# Substitutions in an antibody Fv against RimO

The target is the N-terminal MTTase domain of RimO, the ribosomal protein uS12 methylthiotransferase of Caldicellulosiruptor saccharolyticus.

Target (residues unprefixed): VKVGFVSLGCNKNLVDSEIMMGACKEAGFEITPNAEDADVIVINTCGFINDAKQESIDTILEMAEYKNKKCKFLIVTGCLSQRYKDDILKELPEVDAILGVKEMLKLPNVIKKLYE

Starting Fv (heavy chain H: and light chain L:, each numbered sequentially): VH: QVQLVQSGAEVKKPGASVKVSCKAFGYTFTDYAIHWVRQAPGQGLEWVGWIYLDFGVINYAQKFQGRVTMTRDTSISTAYMELSRLRSDDTAVYYCARASLEDLAMDIWGQGTMVTVSS VL: DIQMTQSPSSVSASVGDRVTIACRASESSGNELNWYQQRPGKAPQLLIYAVSKLQSGVPSRFSGSGSGTDFTLTINSLQPEDFATYYCQQLVGDKYTFGGGTKLEIK

Predicted starting complex, target first:
Amino acid sequence: VKVGFVSLGCNKNLVDSEIMMGACKEAGFEITPNAEDADVIVINTCGFINDAKQESIDTILEMAEYKNKKCKFLIVTGCLSQRYKDDILKELPEVDAILGVKEMLKLPNVIKKLYE
Amino acid sequence: QVQLVQSGAEVKKPGASVKVSCKAFGYTFTDYAIHWVRQAPGQGLEWVGWIYLDFGVINYAQKFQGRVTMTRDTSISTAYMELSRLRSDDTAVYYCARASLEDLAMDIWGQGTMVTVSS
Amino acid sequence: DIQMTQSPSSVSASVGDRVTIACRASESSGNELNWYQQRPGKAPQLLIYAVSKLQSGVPSRFSGSGSGTDFTLTINSLQPEDFATYYCQQLVGDKYTFGGGTKLEIK
Repeated sequence: VKVGFVSLGCNKNLVDSEIMMGACKEAGFEITPNAEDADVIVINTCGFINDAKQESIDTILEMAEYKNKKCKFLIVTGCLSQRYKDDILKELPEVDAILGVKEMLKLPNVIKKLYE
Repeated sequence: QVQLVQSGAEVKKPGASVKVSCKAFGYTFTDYAIHWVRQAPGQGLEWVGWIYLDFGVINYAQKFQGRVTMTRDTSISTAYMELSRLRSDDTAVYYCARASLEDLAMDIWGQGTMVTVSS
Repeated sequence: DIQMTQSPSSVSASVGDRVTIACRASESSGNELNWYQQRPGKAPQLLIYAVSKLQSGVPSRFSGSGSGTDFTLTINSLQPEDFATYYCQQLVGDKYTFGGGTKLEIK
């Protein structure tokens, strides 16, 4: 299973993505830099807390196009309020799971559960 | 009480290696990153790198790439920094400091370890 | 590549004075800007994180502000225990960088 990461916005999200990639590697997943090759795409953003909400939505929709090809699951993570999580689930049904900052280290388990 | 306790001072010759330890007390070791920061005598702080302690995810400053190795032993709540091919300008106090994943700030620092590199 | 410039490099002030220390980054990277205090012979201590948030236990006479590439640390009503060197620190990309430090001395 190949996992691709898209990190948006700030330098902290880049650091968090590096940590999540490490967690996925420890769990036996392969990391790919190419969305075309990914079975799972993870989008890491705080755009809804920072004034980049539209960039986050556009990226989610762009990555969702890969679900018509090789991508099986699309996951959104980052600095997410409960209200924003609810909005994503309601408005963007292409998203299969949402993880807040405190849940980032659970990403490998979420992926495994999605494949069950 | 939350604290980081480092190993004792080291005197090394050029070309040798040094390994500094940093033992954590009073908190869940694997929930944090450990940074290593050095300070040459009379100089400012210089970031060496960090290690995230649960999975061993590592990031080194460019300057130290190829000479530094950061490891940890989670069974004894201890982080390590090893610096190889030492030279005289590596003489410094080496600090470890923890940072949470949420704010990335170095909120608890060890007491420092003096490493002296001289002939 | 990425530089953090602190000014002044040193400052002398009296107890009770207001002191402002500046930190300028060569590139904007967001709000991951921290301030540390280092007293002579001691390890650094976190004062302020995320530009303006006071670490627990830090007196309210310390404050931080700024955005983009320009940040300040202000000490209102300087106390004798504030003799120290102050460092700013920022995350740029996935690398951490410290400013050169500002040494605060009492007249």

All structures and changes in binding described here are predictions, not measurements.

## Around target Val15 and Ile19

The first candidate, H:W50R + H:L104D + L:S29W, is predicted to diminish binding. In the starting design, H:Trp50 rests against Val15 and Ile19, H:Leu104 lies along Lys12, and the L:Ser29 backbone hydrogen-bonds to Asn11. The candidate cannot be placed reliably, so its contacts are unknown, but replacing two hydrophobic side chains with charged ones plausibly costs packing. The starting design remains the parent, the best so far and the base for further substitutions.

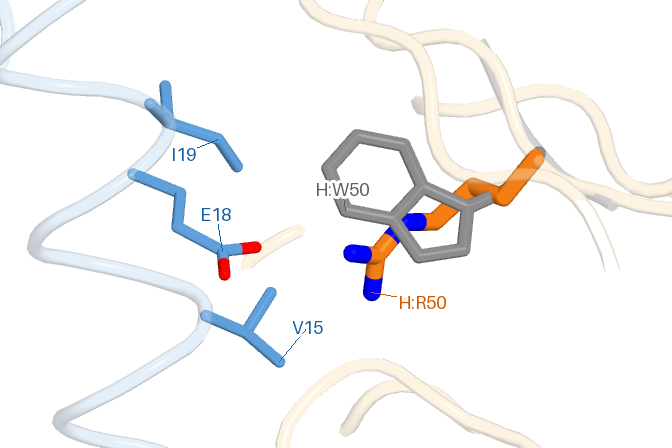
H:W50R laid onto the parent's pose near Val15, Glu18 and Ile19, with the old side chain gray, the new one orange and target residues blue. Each close-up shows one of several predicted models, with close polar atoms joined by dashes; the text follows the consensus of the predictions, so the two can differ.

H:A33F + L:D94T is expected to enhance affinity greatly. H:Ala33 has no consistent contact, whereas phenylalanine reaches Val15 and Ile19. L:Thr94 keeps the aspartate's contacts with Leu14 and Glu18, adds Val15, and removes a negative charge beside Glu18. Nearby, H:Val57 trades Gly22 for Glu18, H:Trp50 loses Val15 and H:Tyr52 loses Leu105. Better hydrophobic coverage and less repulsion may both contribute. This candidate becomes the parent.

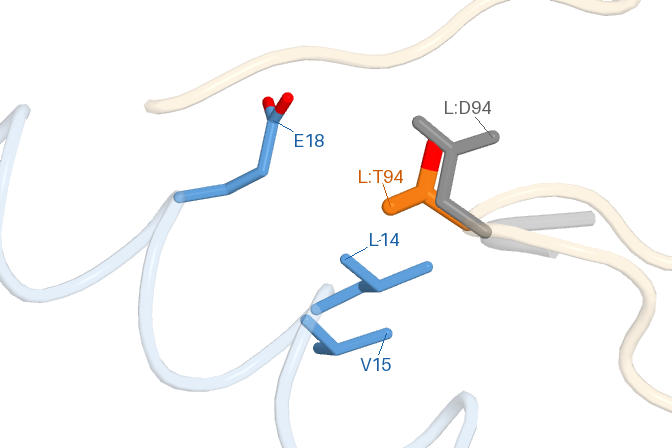
L:D94T with target Leu14, Val15 and Glu18.

## CDR-H2 and the contacts at Asn11

For H:F55Y + L:L91W + L:V92S, binding is predicted to diminish sharply. The parent's H:Phe55 spans Ile19, Gly22, Ala23 and Glu26. L:Leu91 sits against Asn11 and Val15, with a backbone hydrogen bond to Asn11, which L:Val92 only grazes. No dependable arrangement emerges for the candidate, so crowding by the bulky tryptophan is only a possibility.

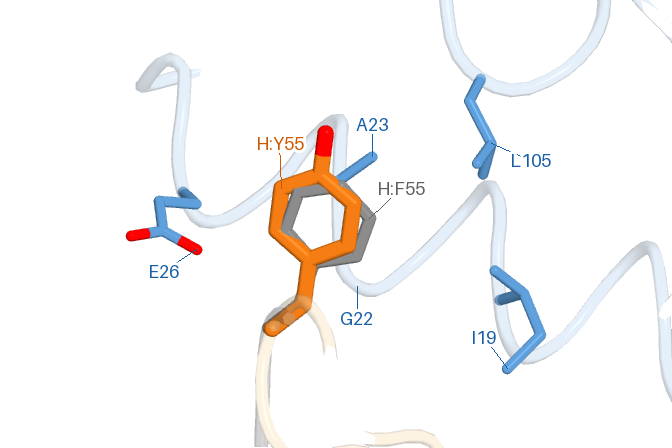
H:F55Y with target Ile19, Gly22, Ala23 and Glu26.

H:Y52F + H:F55Y + L:S29T is expected to reduce affinity. H:Phe52 keeps Ile19 and adds Leu105, L:Thr29 preserves the backbone bond to Asn11, and L:Thr94 gains a hydrogen bond to Glu18. However, H:Tyr55 retains only Ala23 and Glu26. Its withdrawal from Ile19 and Gly22 may outweigh the gains.

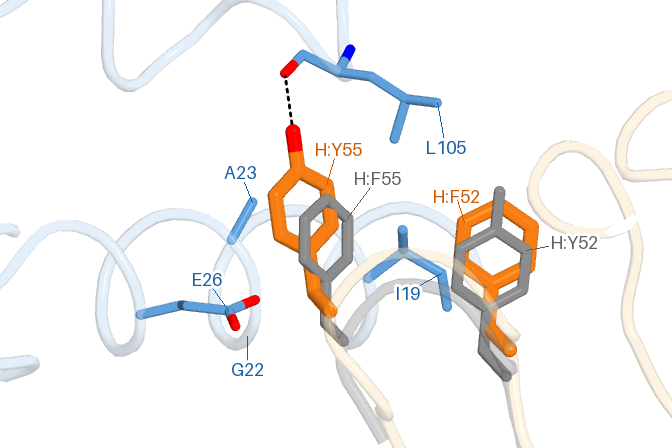
H:F55Y and H:Y52F near target Ile19, Gly22, Ala23, Glu26 and Leu105.

The combination H:L53P + H:D54Q + L:G93K is predicted to boost binding. L:Lys93 keeps glycine's backbone bond to Asn11 and adds packing against Leu14, which suits the long nonpolar stretch of a lysine. Neither residue at H:53 engages the target steadily. H:Gln54 brushes Glu26, as the aspartate does, and also Leu105. The added packing, one less acid near Glu26 or a stiffer loop could each help. All three substitutions pass into the new parent.

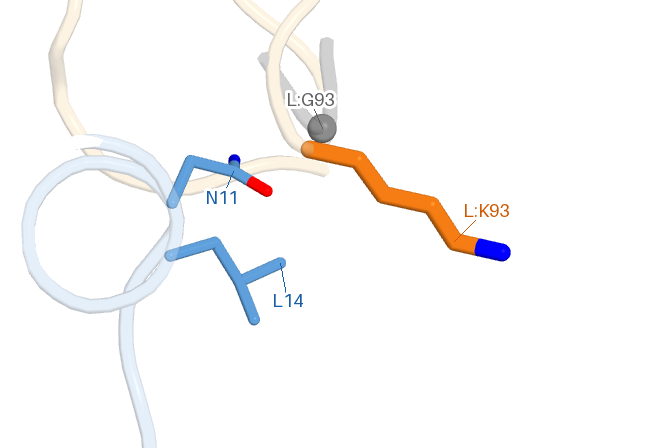
L:G93K beside target Asn11 and Leu14.

## Along the helix from Lys12 to Ile19

With H:Y52L + H:E102Y + L:E32D, affinity is expected to be greatly reduced. H:Leu52 still meets Ile19, and L:Asp32 stays marginal to Asn11 and Lys12. H:Tyr102 exchanges a faint touch on Lys12 for packing against target Val101 and Lys102. Elsewhere, H:Phe55 trades Gly22 for Leu105 and L:Thr94 hydrogen-bonds to Glu18, but H:Trp50 loses Ile19 and H:Val57 loses Glu18. The new contacts apparently cannot compensate for a looser hold on the helix.

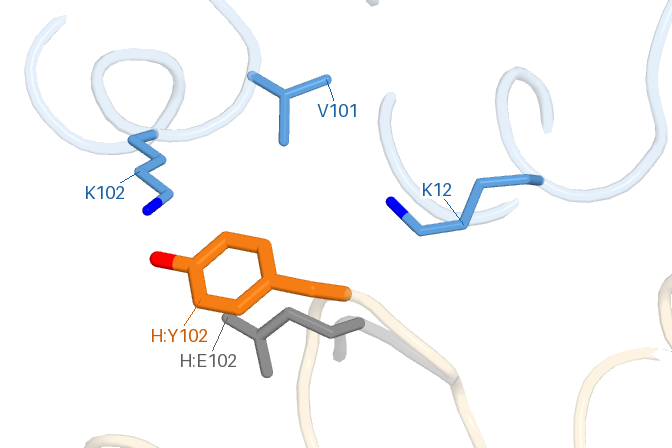
H:E102Y with target Lys12, Val101 and Lys102.

H:V57Y + L:T94I is predicted to diminish binding substantially. In the parent, H:Val57 contacts Glu18 and Ile19, while L:Thr94 fits against Leu14, Val15 and Glu18. The candidate's position on the target is uncertain. Both replacements are bulkier, so space around Glu18 may be limited.

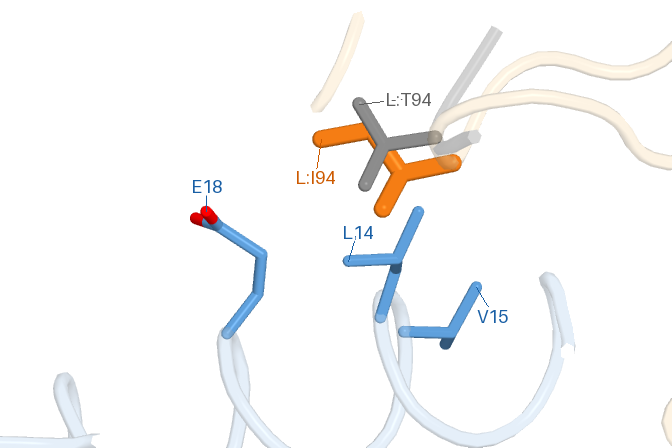
L:T94I next to target Leu14, Val15 and Glu18.

Combining H:F55Y + H:V57N + H:L104D is expected to reduce affinity markedly. The contacts explain little. H:Tyr55 here keeps all of phenylalanine's partners, H:Asn57 keeps Ile19 and hydrogen-bonds to the Glu18 backbone, and H:Asp104 still lies against Lys12, though without a salt bridge. H:Leu101 even gains Ile19. One possible cost is stripping water from these more polar side chains.

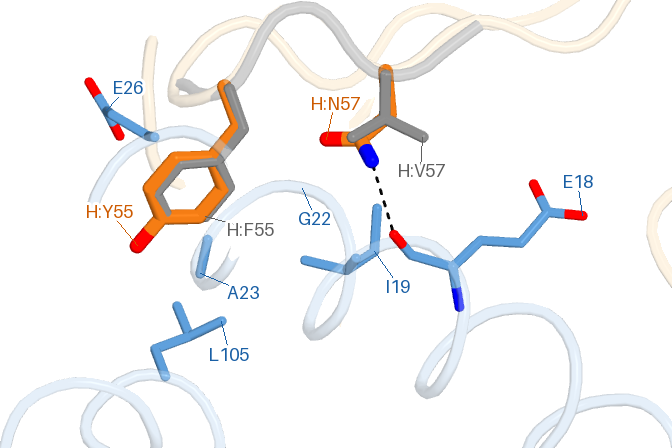
H:F55Y and H:V57N with target Glu18, Ile19, Gly22, Ala23 and Glu26.

H:F33L + H:V57T + L:K93G is predicted to diminish binding. H:Leu33 loses Val15 and hardly reaches Ile19, while H:Thr57 only skims Glu18, Ile19 and Gly22. L:Gly93 retains the backbone bond but gives up Leu14. Thinner packing at these sites probably outweighs an added H:Leu101 contact with Ile19 and a new hydrogen bond from L:Ser29 to Asn11.

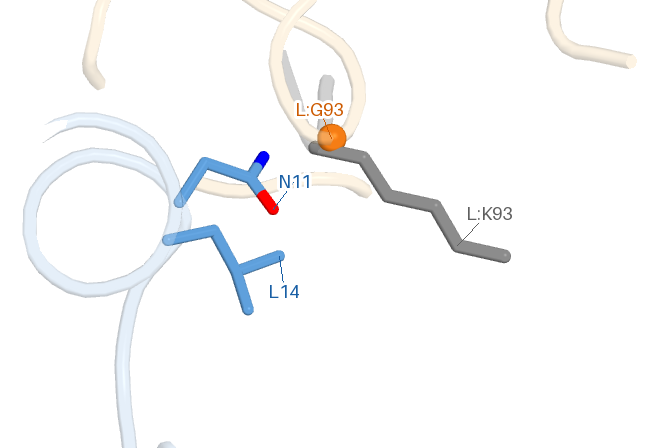
L:K93G beside target Asn11 and Leu14.

## The light-chain loops near Asn11

L:E32Q + L:L91Y + L:T94G is expected to reduce affinity severely. L:Tyr91 still touches Asn11 but lacks leucine's backbone bond and Val15 contact. L:Gly94, with no side chain, gives up Leu14 and Glu18 and scarcely meets Val15. L:Gln32 loses contacts that were already faint. Although L:Val92 now settles against Asn11, CDR-L3 seems to lose much of its grip.

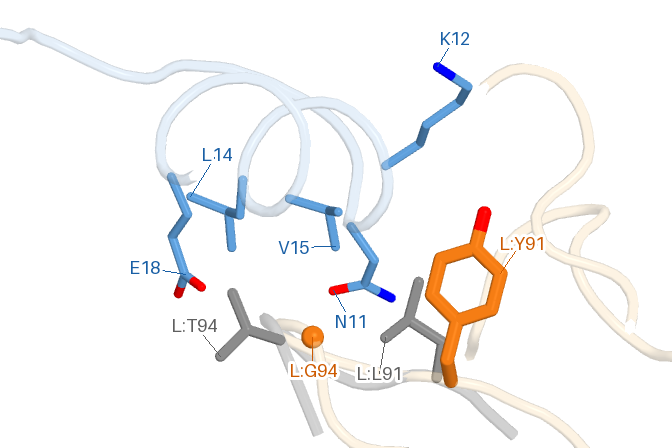
L:L91Y and L:T94G with target Asn11, Lys12, Leu14, Val15 and Glu18.

For H:F33M + H:Y52F + L:L91Y, the prediction is diminished binding. This time L:Tyr91 preserves leucine's interactions and adds Lys12, so its fit seems to depend on its neighbours. H:Phe52 adds Leu105 and H:Leu101 adds Ile19. However, H:Met33 holds Val15 without Ile19, and H:Phe55 loses Glu26, which together may explain the decline.

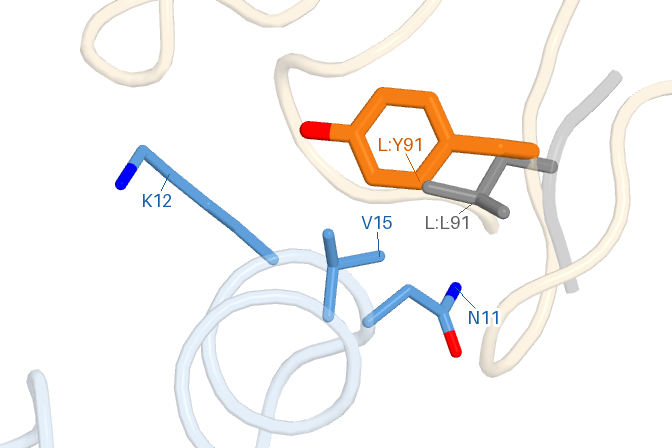
L:L91Y near target Asn11, Lys12 and Val15.

H:E102D + L:G30T is expected to leave affinity essentially unchanged. Either acid at H:102 merely brushes Lys12. Where L:Gly30 hardly reaches Asn11, threonine hydrogen-bonds to its side chain and backbone and rests against Cys10. Such bonds replace bonds to water, which may be why no net benefit appears. The parent is kept.

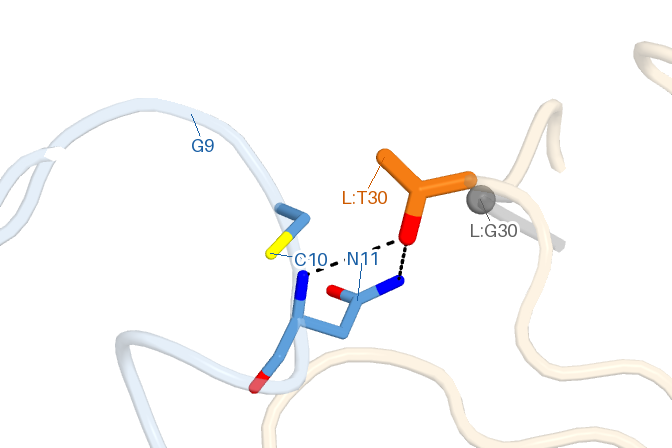
L:G30T with target Gly9, Cys10 and Asn11.

## The surface around Gly22 and Ala23

H:F55E + H:E102Y is predicted to diminish binding strongly. The candidate yields no trustworthy placement. H:Glu102 makes only slight contact with Lys12 in the parent, whereas H:Phe55 covers the helix from Ile19 to Glu26. Glutamate would bring a charge to that mostly nonpolar patch and might repel Glu26, although the tyrosine could also contribute.

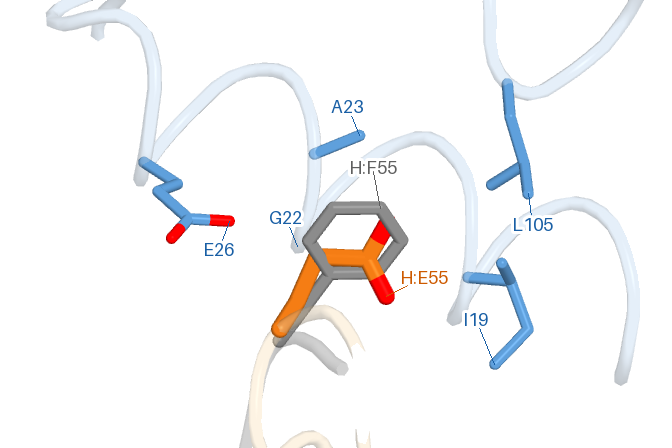
H:F55E with target Ile19, Gly22, Ala23 and Glu26.

H:F55V + H:V57F + L:L91Q is expected to reduce affinity greatly. Again the modelled complex is too uncertain to supply new contacts. Valine may be too short to cover Gly22 and Ala23, phenylalanine too large beside Glu18 and Ile19, and glutamine too polar for Val15.

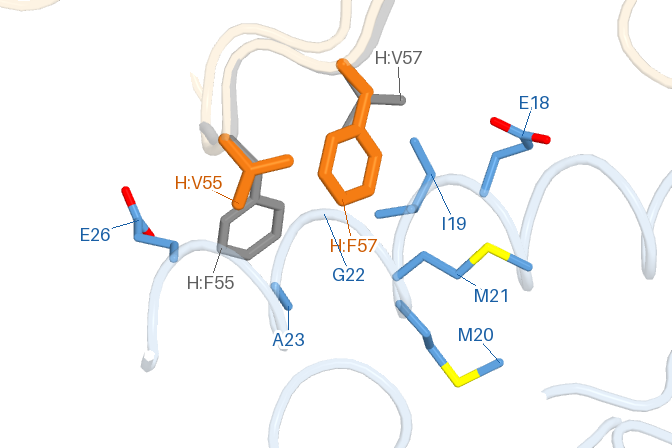
H:V57F and H:F55V laid onto the parent's pose near target Glu18, Ile19, Gly22, Ala23 and Glu26.

## The whole interface

The best design in the series carries H:A33F + H:L53P + H:D54Q + L:G93K + L:D94T. Together these are expected to enhance affinity greatly over the start, with moderate confidence in the modelled interface.

Its sequence: VH: QVQLVQSGAEVKKPGASVKVSCKAFGYTFTDYFIHWVRQAPGQGLEWVGWIYPQFGVINYAQKFQGRVTMTRDTSISTAYMELSRLRSDDTAVYYCARASLEDLAMDIWGQGTMVTVSS VL: DIQMTQSPSSVSASVGDRVTIACRASESSGNELNWYQQRPGKAPQLLIYAVSKLQSGVPSRFSGSGSGTDFTLTINSLQPEDFATYYCQQLVKTKYTFGGGTKLEIK

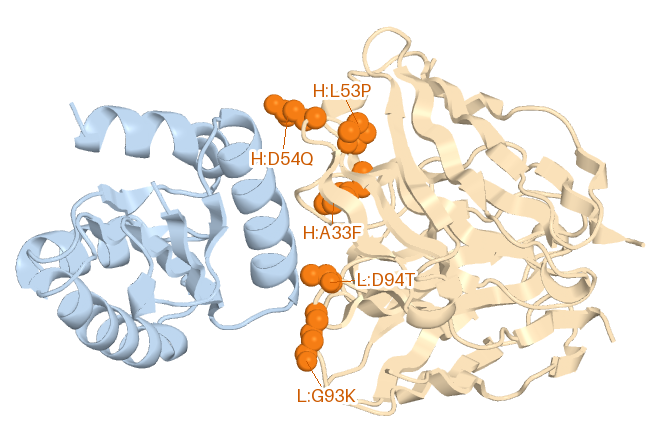
The final complex, with the target pale blue, the binder pale orange and side chains that differ from the start as orange spheres.

The predictions favor hydrophobic coverage of the helical face bearing Val15, Ile19, Gly22 and Ala23. Phenylalanines at H:33 and H:55 provide it, alongside aromatic H:Trp50 and H:Tyr52 and compact H:Val57. Leucines suit CDR-H3, where H:Leu104 lies along Lys12 and H:Leu101 meets Leu105 while its backbone bonds to Lys12. In CDR-L3, the favored arrangement has L:Leu91 and L:Lys93 bonding to Asn11 through their backbones and covering Val15 and Leu14 respectively, with small, neutral L:Thr94 beside Glu18.

Because substitutions always come in groups, these preferences are inferences. The predictions argue against acids near Glu18 or Glu26, polar replacements at the hydrophobic contacts, extra bulk at H:57, and peripheral contacts gained at the expense of packing on the helix.